# Interface mutations in an antibody Fv designed against Trm112

The surface covered by the binder lay on the multifunctional methyltransferase subunit Trm112 of Neurospora crassa. It comprised a strand with acidic residues in and around it, a neighboring glycine-phenylalanine-proline loop, and parts of nearby helices. All structures and binding outcomes described here were predicted by computation, and none was measured.

Target sequence: MKVMTLNFLTCAVKNCKSSNDSFPLHPKEAELAKDDIEINPQLLINVLPRIDWAALRTTSTELGFPTLPEQPPSPEDLQSDEALLKELHELLMETQMMEGKLVCGHCGHEYAVKNGVANFLLPSHLV

Starting Fv: VH: EVQLVQSGAEVKKPGSSVKVSCKASGYRKIVLFIHWVRQAPGQGLEWIGEIHIFSGDTKYNQKFKDRATLTVDKSTSTAYMELSSLRSEDTAVYYCARPKGAGPDNGYGVWGQGTLVTVSS VL: DIQMTQSPSSVSASVGDRVTITCKASQSISDDLAWYQQKPGKSPKLLIYKASNLASGVPSRFSDSGSGTDFTLTISSLQPEDFATYFCQQYYSLPLTFGGGTKVEIK

Modelled complex:
Amino acid sequence: MKVMTLNFLTCAVKNCKSSNDSFPLHPKEAELAKDDIEINPQLLINVLPRIDWAALRTTSTELGFPTLPEQPPSPEDLQSDEALLKELHELLMETQMMEGKLVCGHCGHEYAVKNGVANFLLPSHLV
Amino acid sequence: EVQLVQSGAEVKKPGSSVKVSCKASGYRKIVLFIHWVRQAPGQGLEWIGEIHIFSGDTKYNQKFKDRATLTVDKSTSTAYMELSSLRSEDTAVYYCARPKGAGPDNGYGVWGQGTLVTVSS
Amino acid sequence: DIQMTQSPSSVSASVGDRVTITCKASQSISDDLAWYQQKPGKSPKLLIYKASNLASGVPSRFSDSGSGTDFTLTISSLQPEDFATYFCQQYYSLPLTFGGGTKVEIK
């Protein structure tokens, strides 16, 4: 599961759907792997406005990466700063969570991550 | 699985330096933090410091701040601990270790095999 | 620095005995506590993290109770392979600090 994917996952428990603390899910005990993926600058420029930057800062720090700047880079920054582009590509596209768990900040429910796949199956009384 | 493999035992004279290596390995695995801990014969464990493999950022136990230097070679995923101005009291097994996963809710889930450093004349 | 005081320094017990080891922090560390087992000539092995979570592959006879400043490791029924030294560690604040260790000897 790519680090970018954490930015789009929220707790599936029905009582959490109205809580601000149901997103982002918090990675714990994560085992991380790197994939070599060719840089696609236009893809990153197109995706960046869709990223909840504060959530990315939170989850990437919890994964153990250096804390990202408080403000997101602009598309222009990605076009002109090759080092910044490479850094975000490595974090968003090349970094995968292979094992561990995702924890809801509201209800504490734990979603297992195994072989890079998060398990969102819930007992029926929680849906 | 992540493995931490350390360099071999060393015998050093007082006043010299030692540099211990710790290579992180595992197919496609990322290791972000390496901690260094030592254990004198028959004694407990003492934290020396930590290094972030990615950024090279370090934090030290104040006791060792003036003598310990932690470095990293990102290309080989190898961390180094150098201890200078060695004394007989520095005789210990030196371990590298990494947290169990990421984040603050971790103990050390993976340890190197240890490196015995003996300081004697 | 947060001092970790561990007791007893050693205990001699028989197979099947219940063994308890205490670890006291000089200030609150919440539940940021780990326990390690170390056998002679070997690296430490993580038993328990976050004060209550059993590490993978660790037998259920090991448990922890406590929070804040007072923590207790319990081995409910001592086995021959439990001969080792046990350390607690806080990771609440830097510098990270360890207890002095408890040597468990089996009669």

Residues were numbered sequentially along each chain, with HC and LC denoting the binder's heavy and light chains. Initially, HC R28 and I30 in CDR-H1 formed backbone hydrogen bonds with the target strand at K34 and L32, while HC L32, F33, H52 and F54 covered the target's G64–P66 loop. HC R28, HC R98 and LC Y49 engaged target D35, E31 and E29, respectively. Each mutant was made from, and compared with, the best design so far, termed the working design.

## 1. HC G107A

HC G107A added a methyl group at a CDR-H3 position with no stable target contact. The mutant was probably inferior by the score. The alanine made no contact either, but LC Y49 lost target E29 while other contacts formed, leaving no clear explanation.

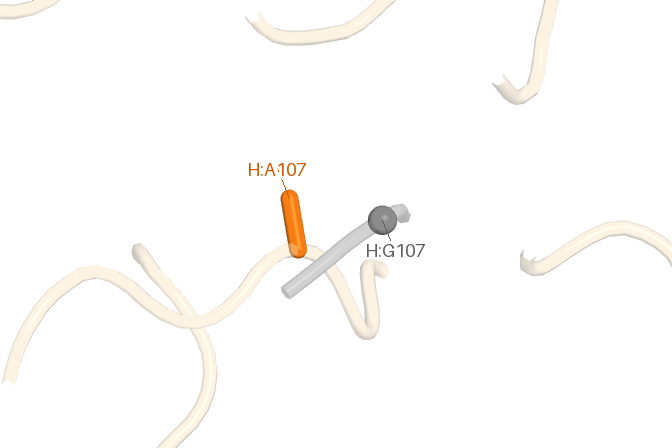
HC G107A, with no target residue near enough to draw; close-ups show the old side chain in gray, the new in orange and target residues in blue. Throughout, dashed lines are the polar contacts of just the one model drawn; only those that persist from model to model count as bonds in the text.

## 2. HC S55W

HC S55W enlarged a CDR-H2 residue that grazed target P66. The change was computed to be strongly unfavorable. Tryptophan lay against target P66 and E87, but HC H52 and F54 lost their packing on the target loop, suggesting that its bulk displaced them.

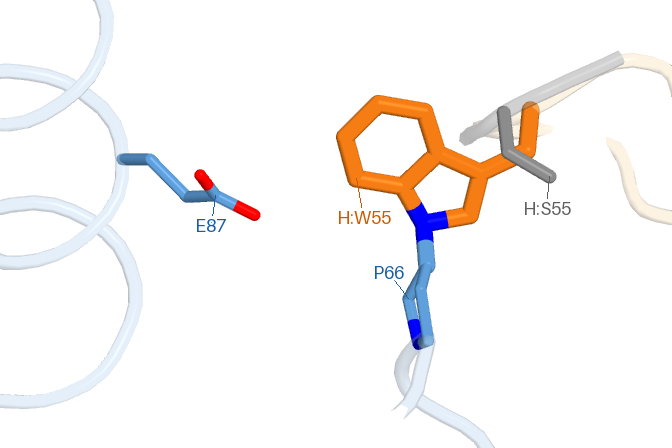
HC S55W with target P66 and E87.

## 3. HC R28D

HC R28D reversed the charge of the residue salt-bridged to target D35. A much weaker binder was expected. The backbone bond to target K34 survived, but the salt bridge vanished, and the two aspartates plausibly repelled each other.

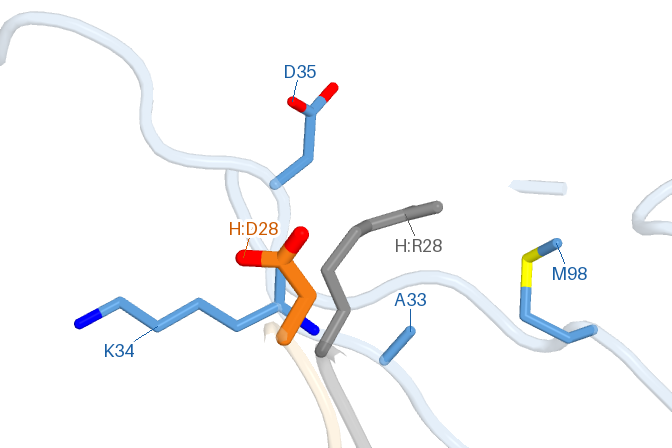
HC R28D with target A33, K34, D35 and M98.

## 4. HC K29E+L32P+G56S+G101Y

Of the residues altered in HC K29E+L32P+G56S+G101Y, L32 had rested on target G64 and F65, K29 and G101 had skimmed the strand region, and G56 had no contact. The mutant was less likely to bind, by the model. HC Y101 reached target E29 and A30, but the proline kept only target G64, and HC R98 lost its salt bridge. Proline may have distorted CDR-H1, although its effect was not isolated.

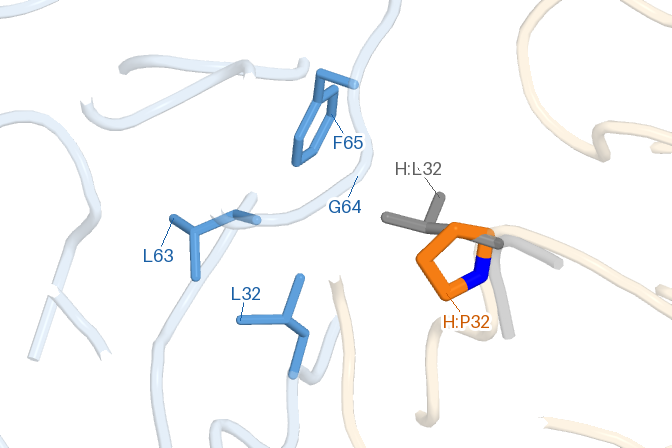
HC L32P with target L32, L63, G64 and F65.

## 5. HC L32N

HC L32N put an amide in place of the leucine covering target G64 and F65. The score was essentially unchanged. Asparagine gave up target F65 but hydrogen-bonded to the backbone of target L63, apparently an even exchange.

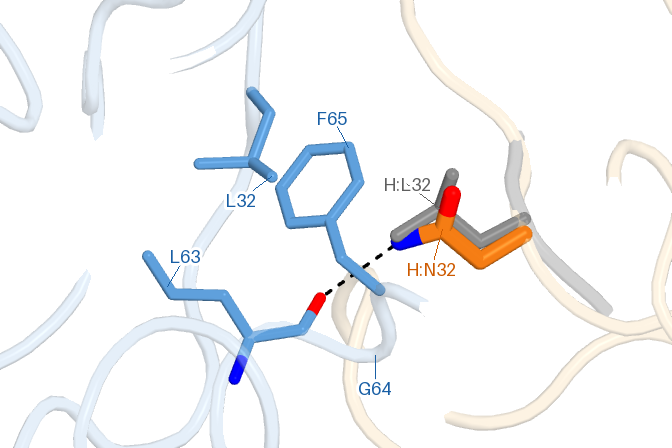
HC L32N with target L32, L63, G64 and F65.

## 6. HC R28V+I30L+R98H+G101M

HC R28V+I30L+R98H+G101M replaced both salt-bridging arginines, the isoleucine lying along target L32–K34, and the glycine near target E29. The mutant was far inferior by the score. It could not be placed reliably on the target. Removing two charged anchors was a plausible cause, but the four effects were inseparable.

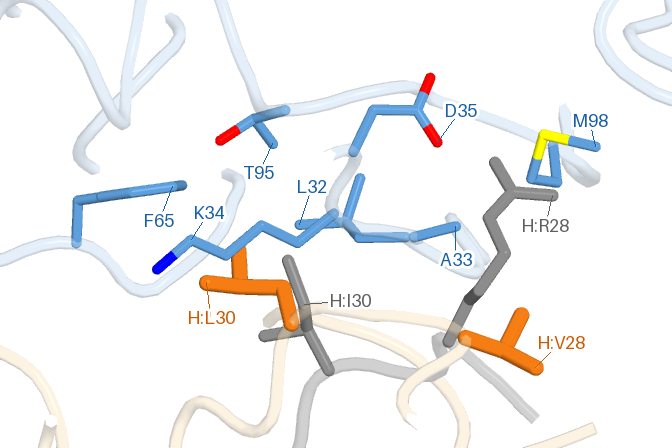
HC R28V+I30L with target L32–D35, F65, T95 and M98.

## 7. HC R28K

HC R28K offered target D35 a different basic partner. The substitution was computed to be neutral. Lysine preserved both the salt bridge and the backbone bond to target K34. Together with the aspartate result, this suggested that positive charge mattered more than the group carrying it.

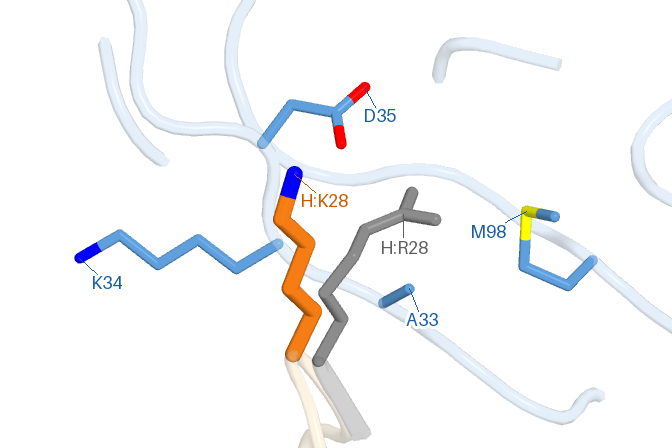
HC R28K with target A33, K34, D35 and M98.

## 8. HC L32E

HC L32E introduced an acid where leucine met target G64 and F65. By the model, binding became much less likely, and no dependable binding geometry emerged. Unlike asparagine, glutamate cannot donate a side-chain hydrogen bond to backbone carbonyls, and its charge was probably costly to bury there.

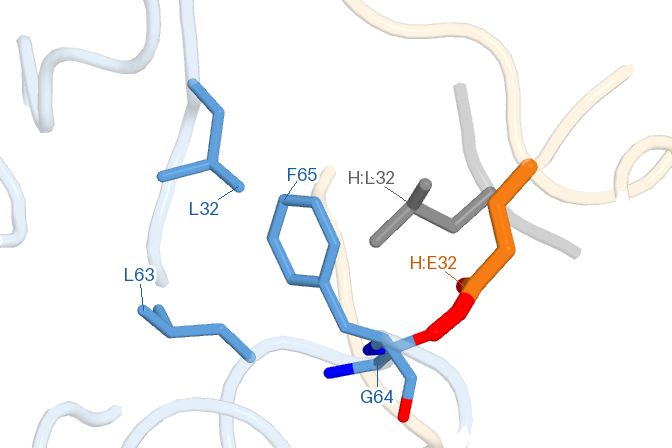
HC L32E with target L32, L63, G64 and F65.

## 9. HC L32P+G101F+P104Y + LC Y92L

HC L32P+G101F+P104Y + LC Y92L changed the leucine on the target loop, the glycine bordering target E29 and A30, and two residues without stable contacts. The combination was computed to be unfavorable. HC F101 covered target E29 and A30, and HC Y104 reached target G64, which the proline scarcely touched. Both original salt bridges gave way to new ones. Proline, shared with mutant 4, was again a suspect.

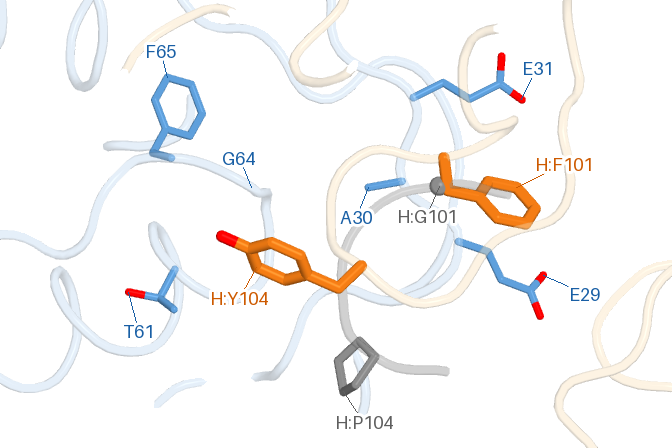
HC G101F+P104Y with target E29–E31, T61, G64 and F65.

## 10. HC G101F

HC G101F alone replaced the glycine that brushed target E29 and A30. This mutant was expected to be a stronger binder and became the working design. The ring spread across target E29, A30 and E31, and HC A102 settled against target A30. The added packing apparently outweighed losing the HC R98 salt bridge and the hydrogen bonds of HC I30 and LC Y49. Mutant 9 had therefore probably suffered from its other mutations.

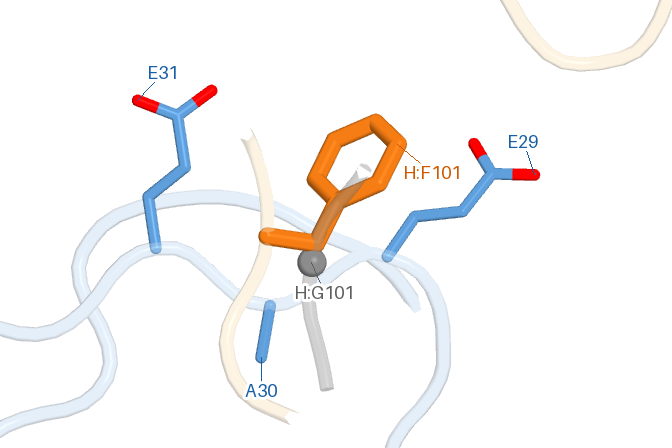
HC G101F with target E29, A30 and E31.

## 11. HC F33Y+F54K+G107A+Y108F

In HC F33Y+F54K+G107A+Y108F, the outgoing F33 had contacted target G64, F54 had contacted target F65 and P66, and the other two had no stable partners. Slightly superior by the score, the mutant became the working design with all four mutations. HC Y33 and K54 retained their predecessors' contacts, and the lysine added a salt bridge to target E90. That bridge may have contributed, but no mutant tested it separately.

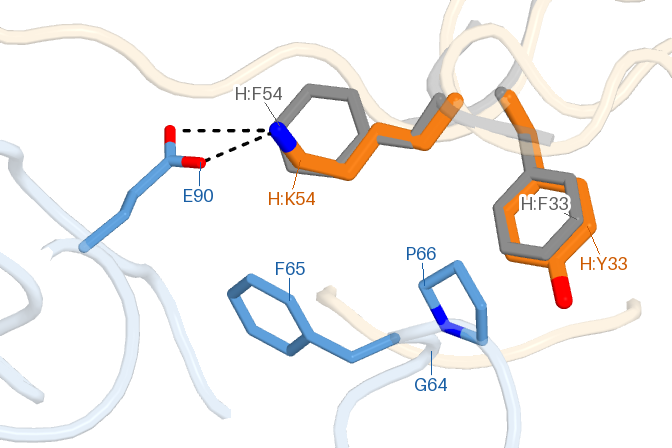
HC F33Y+F54K with target G64, F65, P66 and E90.

## 12. HC Y33L

HC Y33L removed the ring resting on target G64. The model found binding about equally likely. Leucine made no lasting contact, and HC K100 lost a salt bridge it had acquired with target E31, so neither interaction seemed essential.

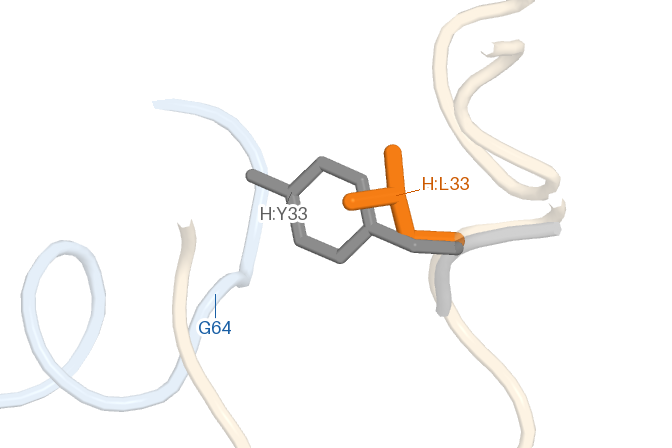
HC Y33L with target G64.

## 13. HC L32Q

HC L32Q substituted glutamine for the leucine against target G64 and F65. Expected binding stayed about level. Glutamine hydrogen-bonded to the backbone of target L63 and G64, perhaps offsetting reduced packing on target F65. The contrast with similarly sized glutamate, albeit in an earlier background, pointed to charge as the liability.

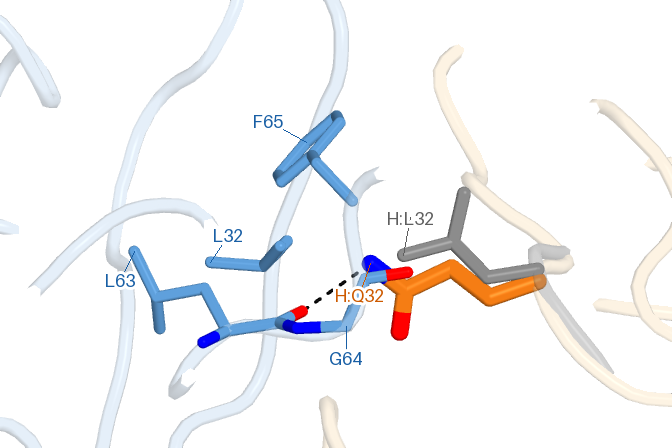
HC L32Q with target L32, L63, G64 and F65.

## 14. HC K100R

HC K100R exchanged the CDR-H3 lysine paired with target E31. The mutant was equivalent by the score and was not retained. Arginine formed the same salt bridge, suggesting that either base suited the position.

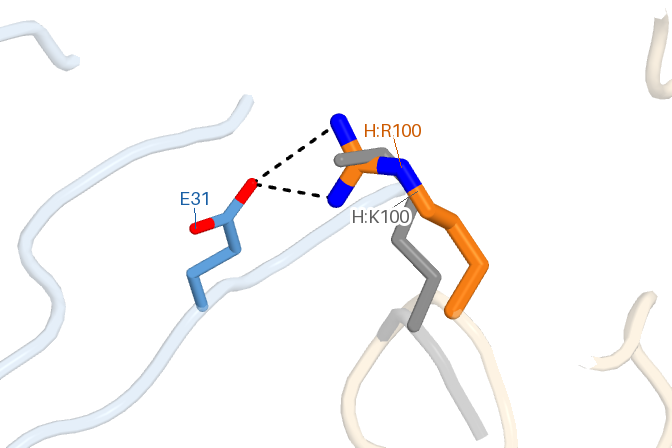
HC K100R with target E31.

## 15. HC K29L

HC K29L removed a CDR-H1 charge that lay at the edge of contact with target L32. The mutation was computed to be slightly favorable and entered the working design. Leucine only grazed target K34, while HC R28 gained packing there and HC Y33 lost target G64. These shifts did not clearly explain the gain.

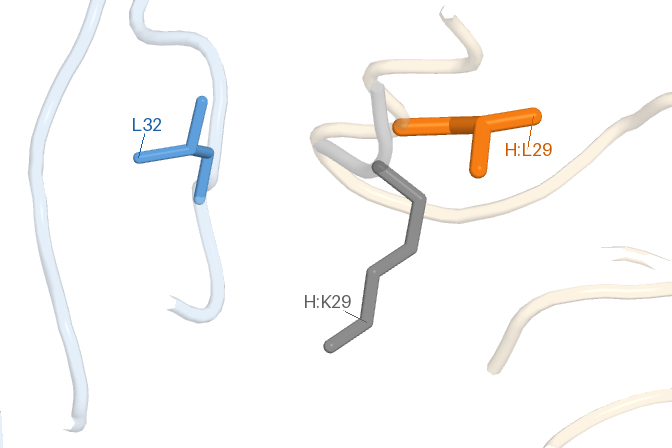
HC K29L with target L32.

## 16. HC I30R

HC I30R placed a long, charged side chain where isoleucine nestled against target L32, A33, K34 and T95. The mutant was expected to be a far weaker binder. Although arginine reached target F65 and formed a salt bridge with target E90, HC R28 lost packing and a hydrogen bond along the strand. The site probably suited a compact hydrophobic residue better.

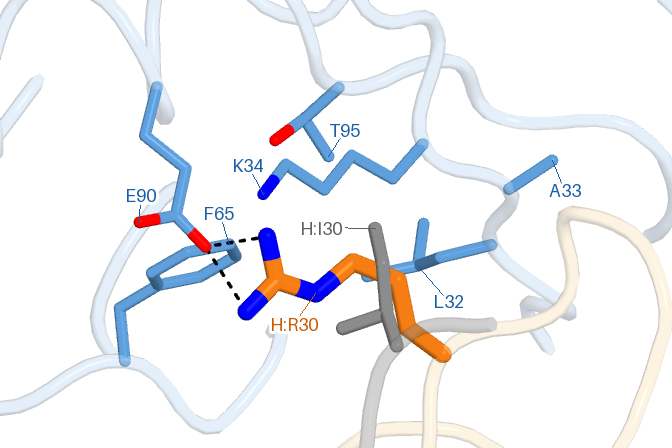
HC I30R with target L32–K34, F65, E90 and T95.

## The final design and the preferences of Trm112

The best design was mutant 15, carrying HC K29L+F33Y+F54K+G101F+G107A+Y108F and an unchanged LC. It was far superior to the starting Fv by the score, and its interface was predicted with confidence.

Final Fv: VH: EVQLVQSGAEVKKPGSSVKVSCKASGYRLIVLYIHWVRQAPGQGLEWIGEIHIKSGDTKYNQKFKDRATLTVDKSTSTAYMELSSLRSEDTAVYYCARPKFAGPDNAFGVWGQGTLVTVSS VL: DIQMTQSPSSVSASVGDRVTITCKASQSISDDLAWYQQKPGKSPKLLIYKASNLASGVPSRFSDSGSGTDFTLTISSLQPEDFATYFCQQYYSLPLTFGGGTKVEIK

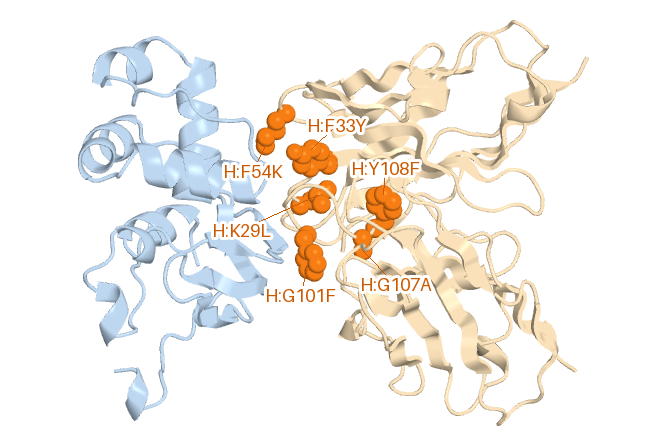
The final complex, with the target in pale blue, the binder in pale orange and side chains differing from the start as orange spheres.

The predictions favored a heavy-chain interface that combined close packing with positive charges facing the target's acids. Along the strand, this meant arginine or lysine at HC 28 for target D35, compact hydrophobic isoleucine at HC 30, and phenylalanine at HC 101 over target E29 and E31, the clearest single gain. Either base at HC 100 paired with target E31, and HC A102 bonded to the backbone of target A30.

At the target's G64–P66 loop, the predictions accepted leucine or a neutral amide at HC 32 and tolerated variation at HC 33. HC H52 supplied a hydrogen bond, HC K54 reached target E90, and small serine fitted at HC 55. The model argued against acids at HC 28 or 32, arginine at HC 30, tryptophan at HC 55 and, less certainly, proline at HC 32.